# Fitting a nanobody to the sheet and loops of an HMA domain

A surface that mixes nonpolar and charged side chains poses two problems for a binder: it must cover the nonpolar groups closely, and it must replace the hydrogen bonds that polar groups lose when water is displaced. The target here, an HMA domain-containing protein from Bacillota, presented such a surface across its β-strands and neighbouring loops. All structures and binding outcomes described here came from computation rather than experiment.

Target sequence: MCECCTPKEHLGHLHVSGVSEADLEKLNEVVSSLPGVFRATLADHGESEAVVLFDKRVVSPERIREALAGKGYKVS

Starting nanobody: DVQLVESGGGLVQPGGSLRLSCAASESISSSDIMAWYRQGPGEQRELVAVILSRRPMYYADSVKGRFTISRDNAKNMVYLLMSNLRPEDTAVYYCNREDGEPWGQGTQVTVSS

Co-folded model of the target and the binder:
Amino acid sequence: MCECCTPKEHLGHLHVSGVSEADLEKLNEVVSSLPGVFRATLADHGESEAVVLFDKRVVSPERIREALAGKGYKVS
Amino acid sequence: DVQLVESGGGLVQPGGSLRLSCAASESISSSDIMAWYRQGPGEQRELVAVILSRRPMYYADSVKGRFTISRDNAKNMVYLLMSNLRPEDTAVYYCNREDGEPWGQGTQVTVSS
């Protein structure tokens, strides 16, 4: 069923703890260096948490976690 | 799994406006990420807009400033307000949640003079 097999654009996300609005610009600088990351933004339910959106087909969550951990971020 | 049904598409002239709706079969958590995608003739499905809770998180450069994503959690609805439509916006539009399957049938938007 190849016509039903649209490319698997798969949105993924990661949560980053300890990120305030003041930290968000720096976080975006770090993640924008990775291909496949769309944007980091604050989670609606908590101002101390950010969400990083990425394309699962381009970048693995492990690579994002490694990059963020190297900068001292706590990623779940 | 949550079932999502897209509606609101149609034939519209360039410069026109449409509001697409995405009805969810079950309550969607406010922490769920919801998105609109589109697929034009002969193209791959493209991410158009993303919303977390009530905060828009992302718009594709091609639609920025013209499209607005929103949601109404009480009604289990996600919307895409499209204004100043162009022929290149012609596509089947789909809504989905992150990692959501199956995809719905989508709603066709045709922008033609």
């Amino acid at each position: 069923m190849c016509e039903c097999c649209t490319p698997k654009e798969h949105l993924g996300h990661l949560h980053v703890s300890g990120v305030s609005e003041a930290d968000l610009e720096k976080l975006n600088e770090v993640v924008s260096s990775l291909p496949g990351v769309f944007r980091a933004t604050l989670a609606d339910h908590g101002e101390s948490e950010a969400v990083v959106l990425f394309d699962k087909r381009v970048v693995s969550p492990e690579r994002i976690r490694e990059a963020l951990a190297g900068k001292g971020y706590k990623v779940s | 799994d949550v079932q999502l049904v897209e509606s609101g598409g149609g034939l519209v002239q360039p410069g026109g406006s449409l509001r697409l709706s995405c009805a969810a079969s079950e309550s969607i958590s406010s922490s769920d990420i919801m998105a609109w995608y589109r697929q034009g003739p002969g193209e791959q499905r493209e991410l158009v807009a993303v919303i977390l809770s009530r905060r828009p998180m992302y718009y594709a450069d091609s639609v920025k400033g013209r499209f607005t994503i929103s949601r109404d959690n009480a009604k289990n609805m996600v919307y895409l307000l499209m204004s100043n439509l162009r022929p290149e916006d012609t596509a089947v539009y789909y809504c989905n949640r992150e990692d959501g399957e199956p995809w719905g049938q989508g709603t066709q938007v045709t922008v033609s003079s």

Residues were numbered sequentially along each chain, without an antibody numbering scheme. Each variant was compared with the parent sequence, the best design up to that point.

## CDR2 and the target's strands

The first variant combined S31N and V50Y. Binder S31 had no lasting contact with the target, whereas V50 rested against target L11 and L53. The pair was expected to weaken the complex greatly, and the parent was retained. No reliable binding arrangement emerged. Tyrosine may have been too large for the space that valine occupied, although neither mutation was tested alone.

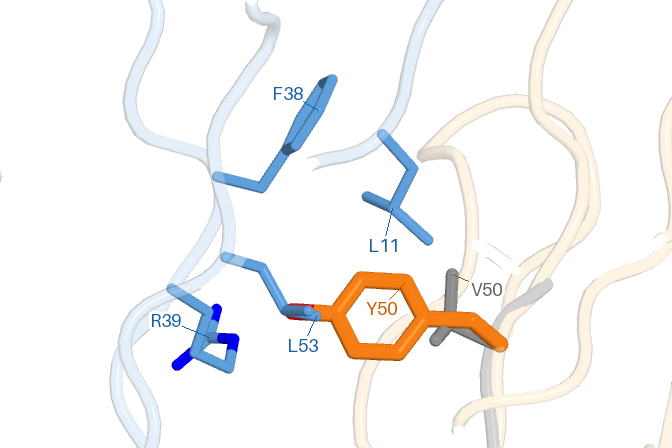
V50Y overlaid on the parent's pose near target L11, F38, R39 and L53, with the old side chain gray, the new one orange and target residues blue. Each close-up shows one of several predicted models, with close polar atoms joined by dashes; the discussion ignores those that don't recur across predictions.

The next variant carried L52F and S53N. Binder L52 touched target V51, and S53 formed a hydrogen bond with target D44. After these mutations, the binder was predicted to bind about as before, so neither was kept. F52 reached target A43 as well as V51, while N53 had no stable partner. A small gain may have offset a small loss.

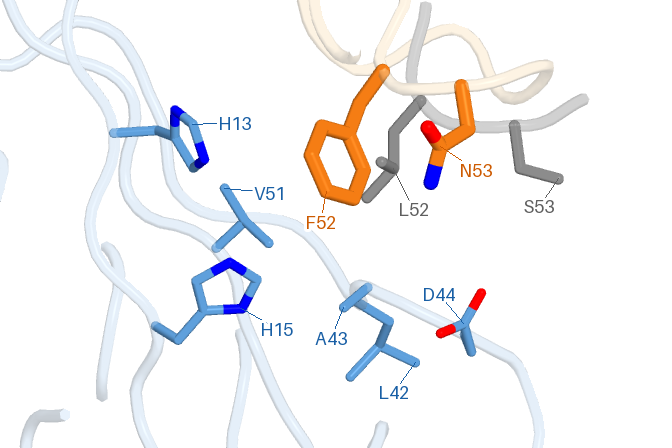
L52F and S53N with target A43, D44 and V51.

S31W and L52M together replaced the unengaged serine and the leucine lying against target V51. Our calculations indicated that the pair was roughly neutral toward complex formation, and the parent stood. M52 reproduced the V51 contact and W31 found no steady partner, so the extra bulk apparently added nothing useful.

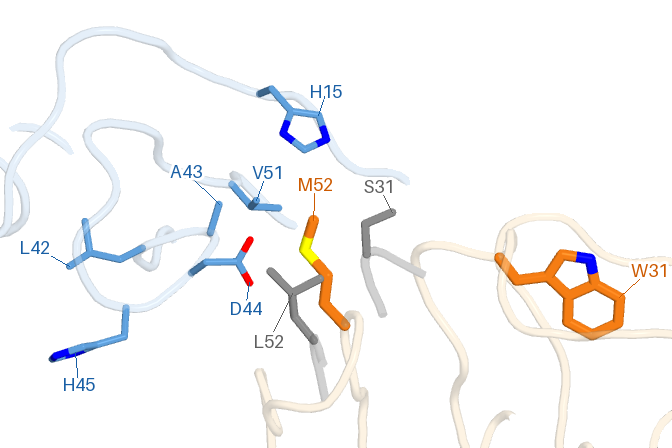
L52M and S31W with target H15, D44, H45 and V51.

L52Y changed the same leucine, with its lone contact to target V51, in isolation. This mutation was expected to strengthen the complex greatly, and the variant became the parent sequence. Y52 lay against target T41, A43 and V51 and formed a hydrogen bond with the backbone of D44. The nanobody also shifted, bringing its L47 against target L11 and its R55 into a hydrogen bond with target T41, while its K64 no longer sat near the like-charged target R39. Tyrosine probably suited this boundary between strand and loop because its ring could cover side chains while its hydroxyl engaged exposed backbone.

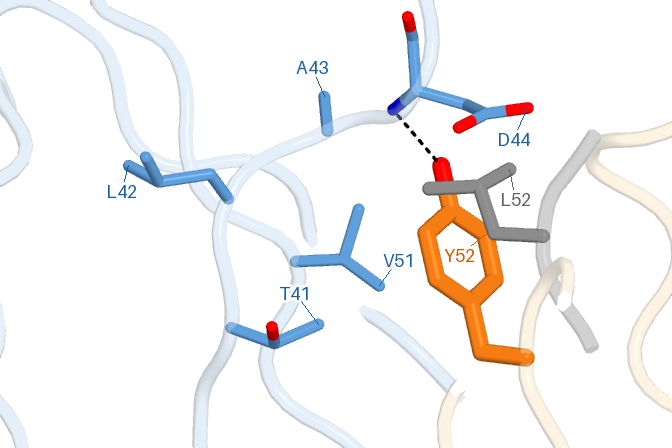
L52Y with target T41, A43, D44 and V51.

Y52W then replaced that tyrosine, which touched target T41, A43 and V51 and bonded to the loop backbone. After this mutation, the binder was predicted to bind far more loosely, and Y52 was retained. Tryptophan additionally reached target L42 and A50, but the hydrogen bond to the D44 backbone disappeared, as did the one from binder R55 to target T41. Broader packing apparently could not compensate for the lost polar fit.

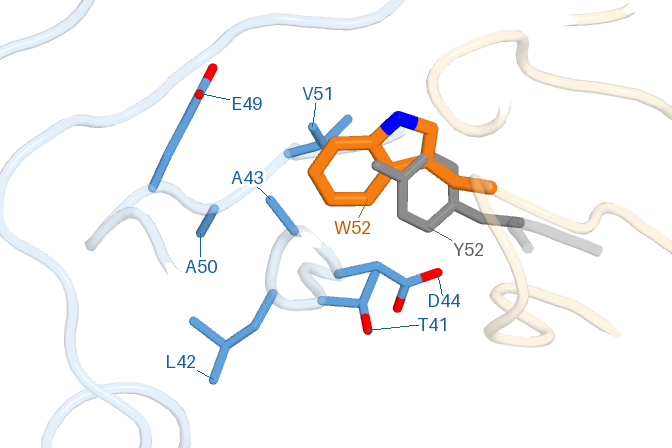
Y52W with target T41, L42, A43, A50 and V51.

## CDR1 and CDR3 at the rim

S31R and D99R altered two binder residues that had no steady target contact in this parent. Our calculations indicated that the pair favored complex formation, and both were carried forward. R31 only grazed target E49, and R99 only grazed target K8, while binder Y37 exchanged its packing against target H10 for P7. Added positive charge may have suited the target's acidic residues, but these faint contacts neither explained the gain nor showed which mutation supplied it.

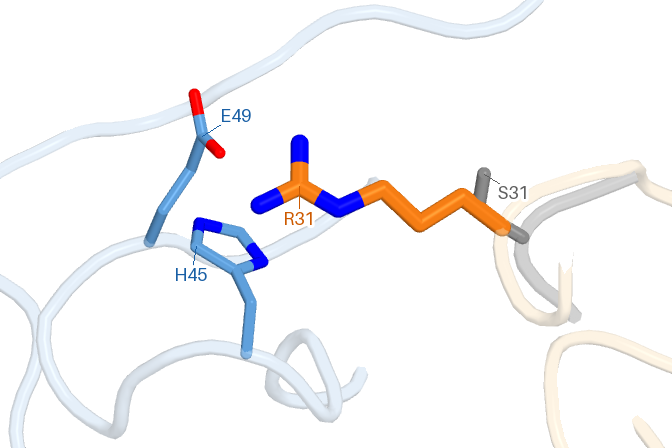
S31R with target H45 and E49.

S30H was next combined with S53N. Binder S30 had no regular partner, and S53 now merely brushed target D44. The mutations were expected to strengthen the complex, and both entered the parent sequence. H30 packed against target D44 and formed a hydrogen bond with it, while N53 remained marginal. Binder R31 gained a salt bridge to D44, and Y52 now bonded to the backbone of target A43. The polar cluster around the aspartate was a plausible source of the gain, although the two mutations were not separated.

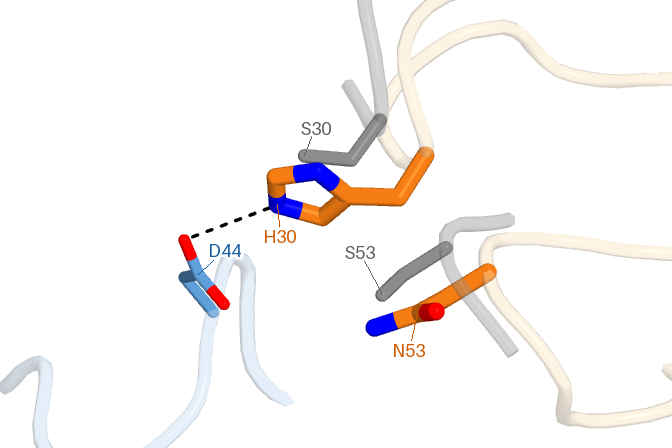
S30H and S53N with target D44.

R97E reversed the charge of a CDR3 residue that made only glancing contact with target P7. After this mutation, the binder was predicted to bind far more loosely, and R97 stayed. E97 had no stable target contact, and binder H30 and R31 lost their bonds to target D44, although N53 gained one. This suggested that R97 acted indirectly, perhaps by supporting the arrangement of the binding loops.

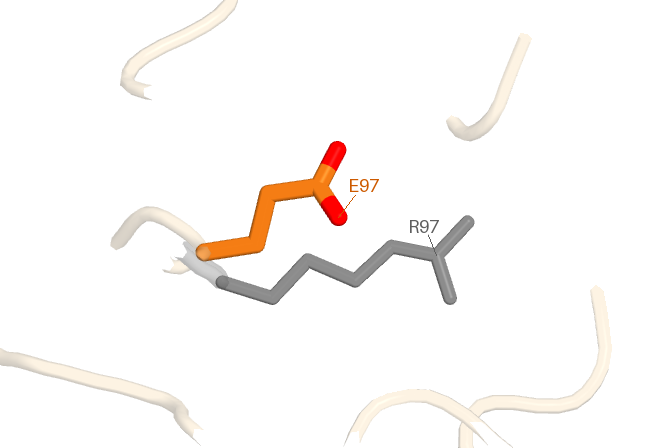
R97E, with no target residue near enough to be drawn.

## The CDR2 tyrosines and the flanking loops

Y52F removed the hydroxyl from the residue that covered target T41, A43 and V51 and bonded to the A43 backbone. Our calculations indicated that this disfavored complex formation, so tyrosine was kept. F52 preserved those packing contacts but could not form the hydrogen bond. Because the side chains differed only in the hydroxyl, this was the clearest evidence that the polar tip contributed.

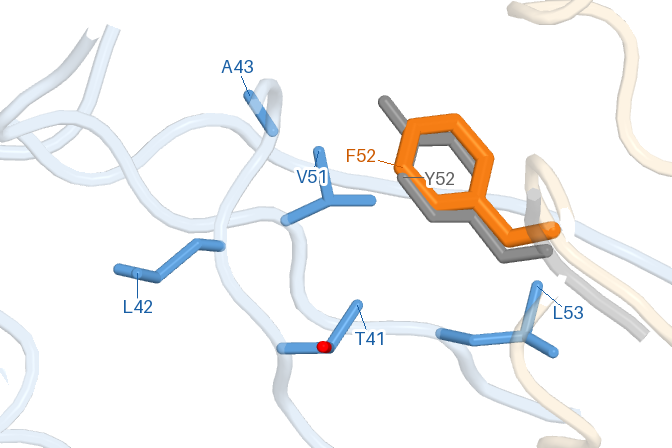
Y52F with target T41, A43 and V51.

The next variant paired Y58F with G100T. Binder Y58 lay against target F38, and G100 lightly touched target P7. The pair was expected to weaken the complex greatly and was discarded. F58 still met F38, but T100 had no lasting contact, and hydrogen bonds from binder E98 and W103 to the backbones of target K8 and C5, respectively, were lost. A branched residue may have denied CDR3 a conformation open to glycine, although a cost from Y58F could not be excluded.

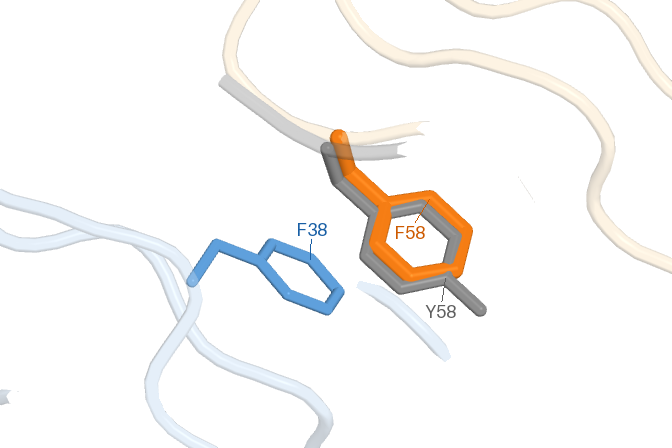
Y58F with target F38.

R31K and Y52W were made together. Binder R31 formed salt bridges with target D44 and E47, while Y52 occupied its site on target T41, A43 and V51. After these mutations, the binder was predicted to bind far more loosely, and the parent was unchanged. The complex could not be modelled with confidence. Tryptophan had already been costly alone and might have accounted for the result, leaving the effect of lysine unknown.

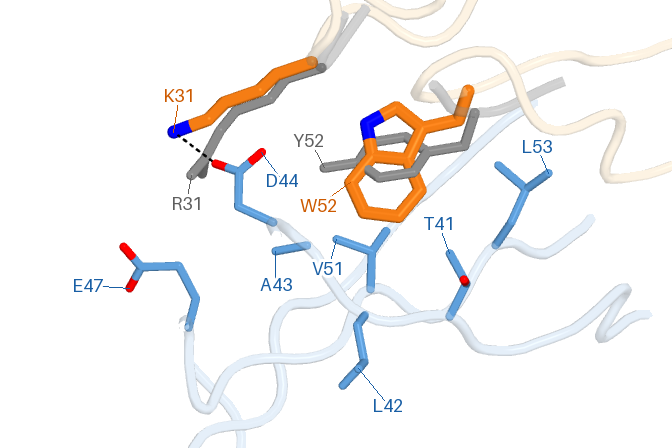
R31K and Y52W with target T41, A43, D44, E47 and V51.

R31Y and Y52T replaced the same salt-bridging arginine and backbone-bonded tyrosine. Our calculations indicated that the pair strongly disfavored complex formation, and neither was kept. Again there was no dependable structure to inspect. Tyrosine at binder position 31 lacked the positive charge, and threonine at 52 was probably too short to replace the ring; either could have contributed.

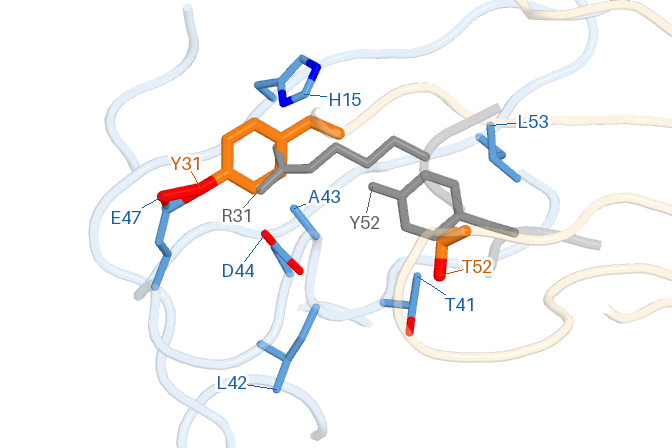
R31Y and Y52T with target T41, A43, D44 and E47.

## The acidic loop and the adjoining sheet

H30W was combined with R99S. Binder H30 packed against and hydrogen-bonded to target D44, whereas R99 scarcely reached target K8. The mutations were expected to weaken the complex and were not adopted. W30 still touched D44 but without the hydrogen bond, and S99 remained peripheral. The missing bond was a plausible cause, as was the reduced positive charge.

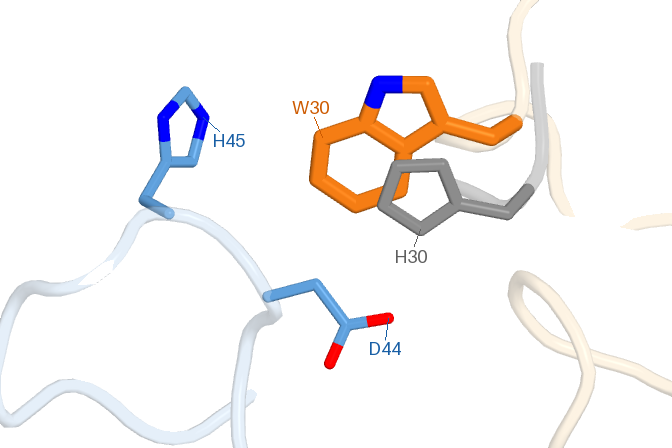
H30W with target D44 and H45.

I33T and Y58T changed two contacts with the strands: binder I33 against target H13 and L53, and binder Y58 against target F38. After these mutations, the binder was predicted to bind far more loosely, so the parent was retained. No convincing bound arrangement was found. Two small, polar threonines probably covered this surface poorly, though their separate costs were unresolved.

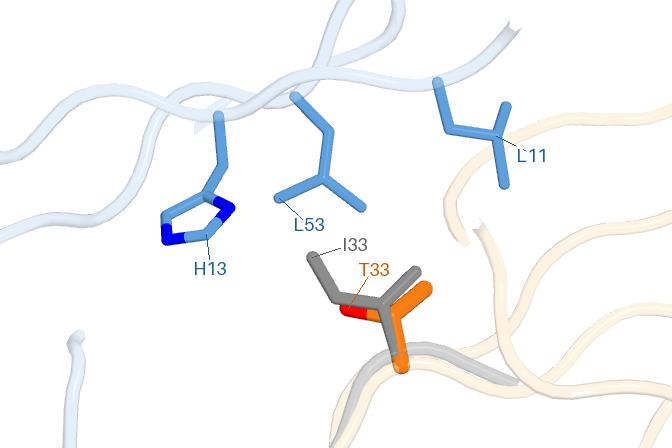
I33T overlaid on the parent's pose near target L11, H13 and L53.

R55H and R97Q followed. Binder R55 lay against target T41 and formed a hydrogen bond with it, and R97 grazed target P7. Our calculations indicated that the pair strongly disfavored complex formation, and both arginines stayed. H55 bonded to target D44 instead, Q97 had no steady partner, and binder H30 and R31 lost their bonds to D44. The resemblance to R97E suggested a role for position 97, but H55 might also have competed for the aspartate.

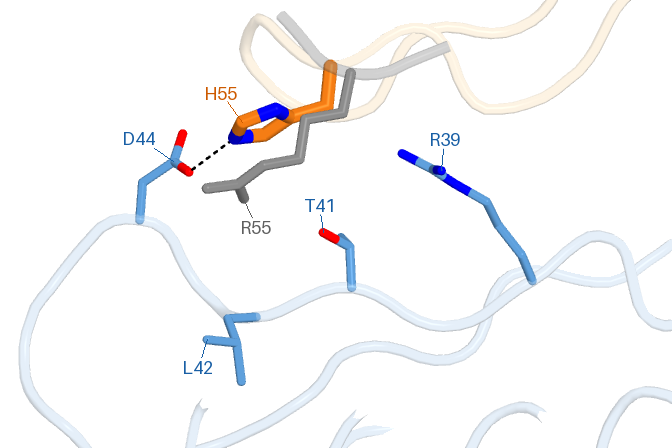
R55H with target R39, T41, L42 and D44.

R97W placed a large aromatic group where arginine had brushed target P7. It was expected to weaken the complex greatly and was set aside. W97 made no lasting contact, the nanobody shifted, and its H30 and R31 again lost their bonds to target D44. Acidic, neutral polar and aromatic replacements had all accompanied this loss, supporting an indirect role for the arginine's charge or shape.

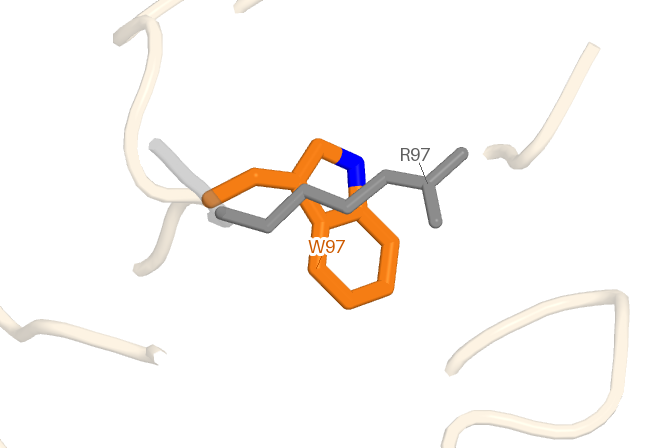
R97W, with no target residue within drawing distance.

I33V and A35P altered CDR1, where I33 met target H13 and L53 and A35 just reached target L11. After these mutations, the binder was predicted to bind far more loosely, and neither was carried forward. V33 kept both partners and P35 packed against L11, but the binding orientation changed and the bonds from binder H30 and R31 to target D44 were lost. Proline may have distorted the backbone, although the smaller valine could also have contributed.

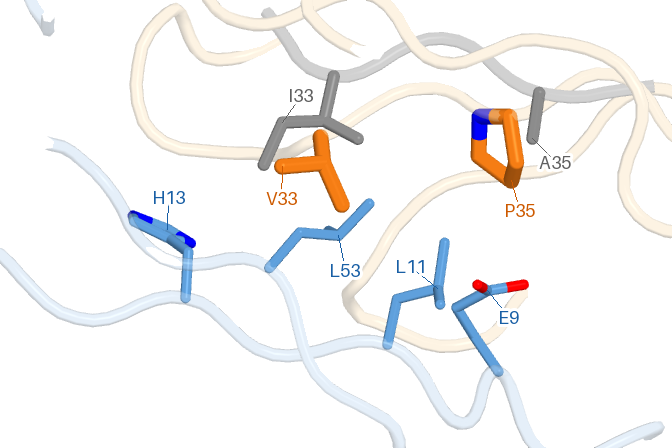
I33V and A35P with target L11, H13 and L53.

## The assembled interface

The best design overall carried S30H, S31R, L52Y, S53N and D99R. It was predicted to bind far better than the starting nanobody, with moderate confidence in the modelled interface.

Final sequence: DVQLVESGGGLVQPGGSLRLSCAASESISHRDIMAWYRQGPGEQRELVAVIYNRRPMYYADSVKGRFTISRDNAKNMVYLLMSNLRPEDTAVYYCNRERGEPWGQGTQVTVSS

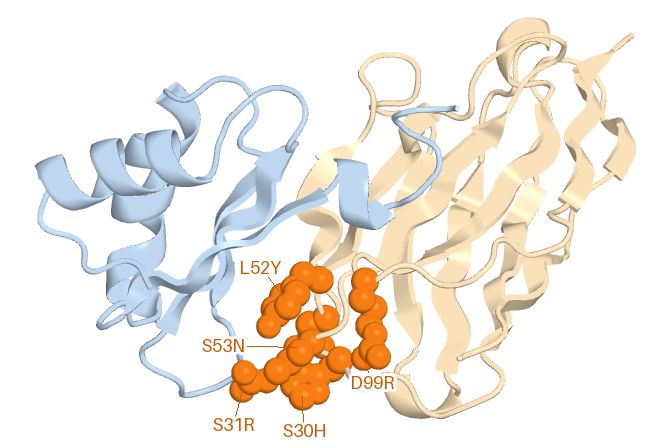
The whole final complex, with the target pale blue, the binder pale orange and side chains that differ from the start shown as orange spheres.

The predictions most clearly favored tyrosine at binder position 52, with a ring to cover target T41, A43 and V51 and a hydroxyl to reach the loop backbone. Beside it, they favored a hydrogen-bonding residue at 30 and a positive one at 31, facing target D44 and, for R31, E47, although both arrived in paired mutations. Nonpolar surfaces on binder I33, L47, M57 and Y58 covered the strands around target H13, F38 and L53. Binder R55 bonded to target T41, while Y37, E98 and W103 held the target's N-terminal segment.

The predictions also favored keeping arginine at binder position 97 despite its minimal direct contact, and avoiding phenylalanine or especially tryptophan in place of Y52. Paired mutations gave less certain warnings against bulk at binder positions 30 and 50, threonine at 33, 52, 58 or 100, and proline at 35. Across these models, added packing was a poor exchange whenever it cost the polar contacts with the target's loop at A43 and D44.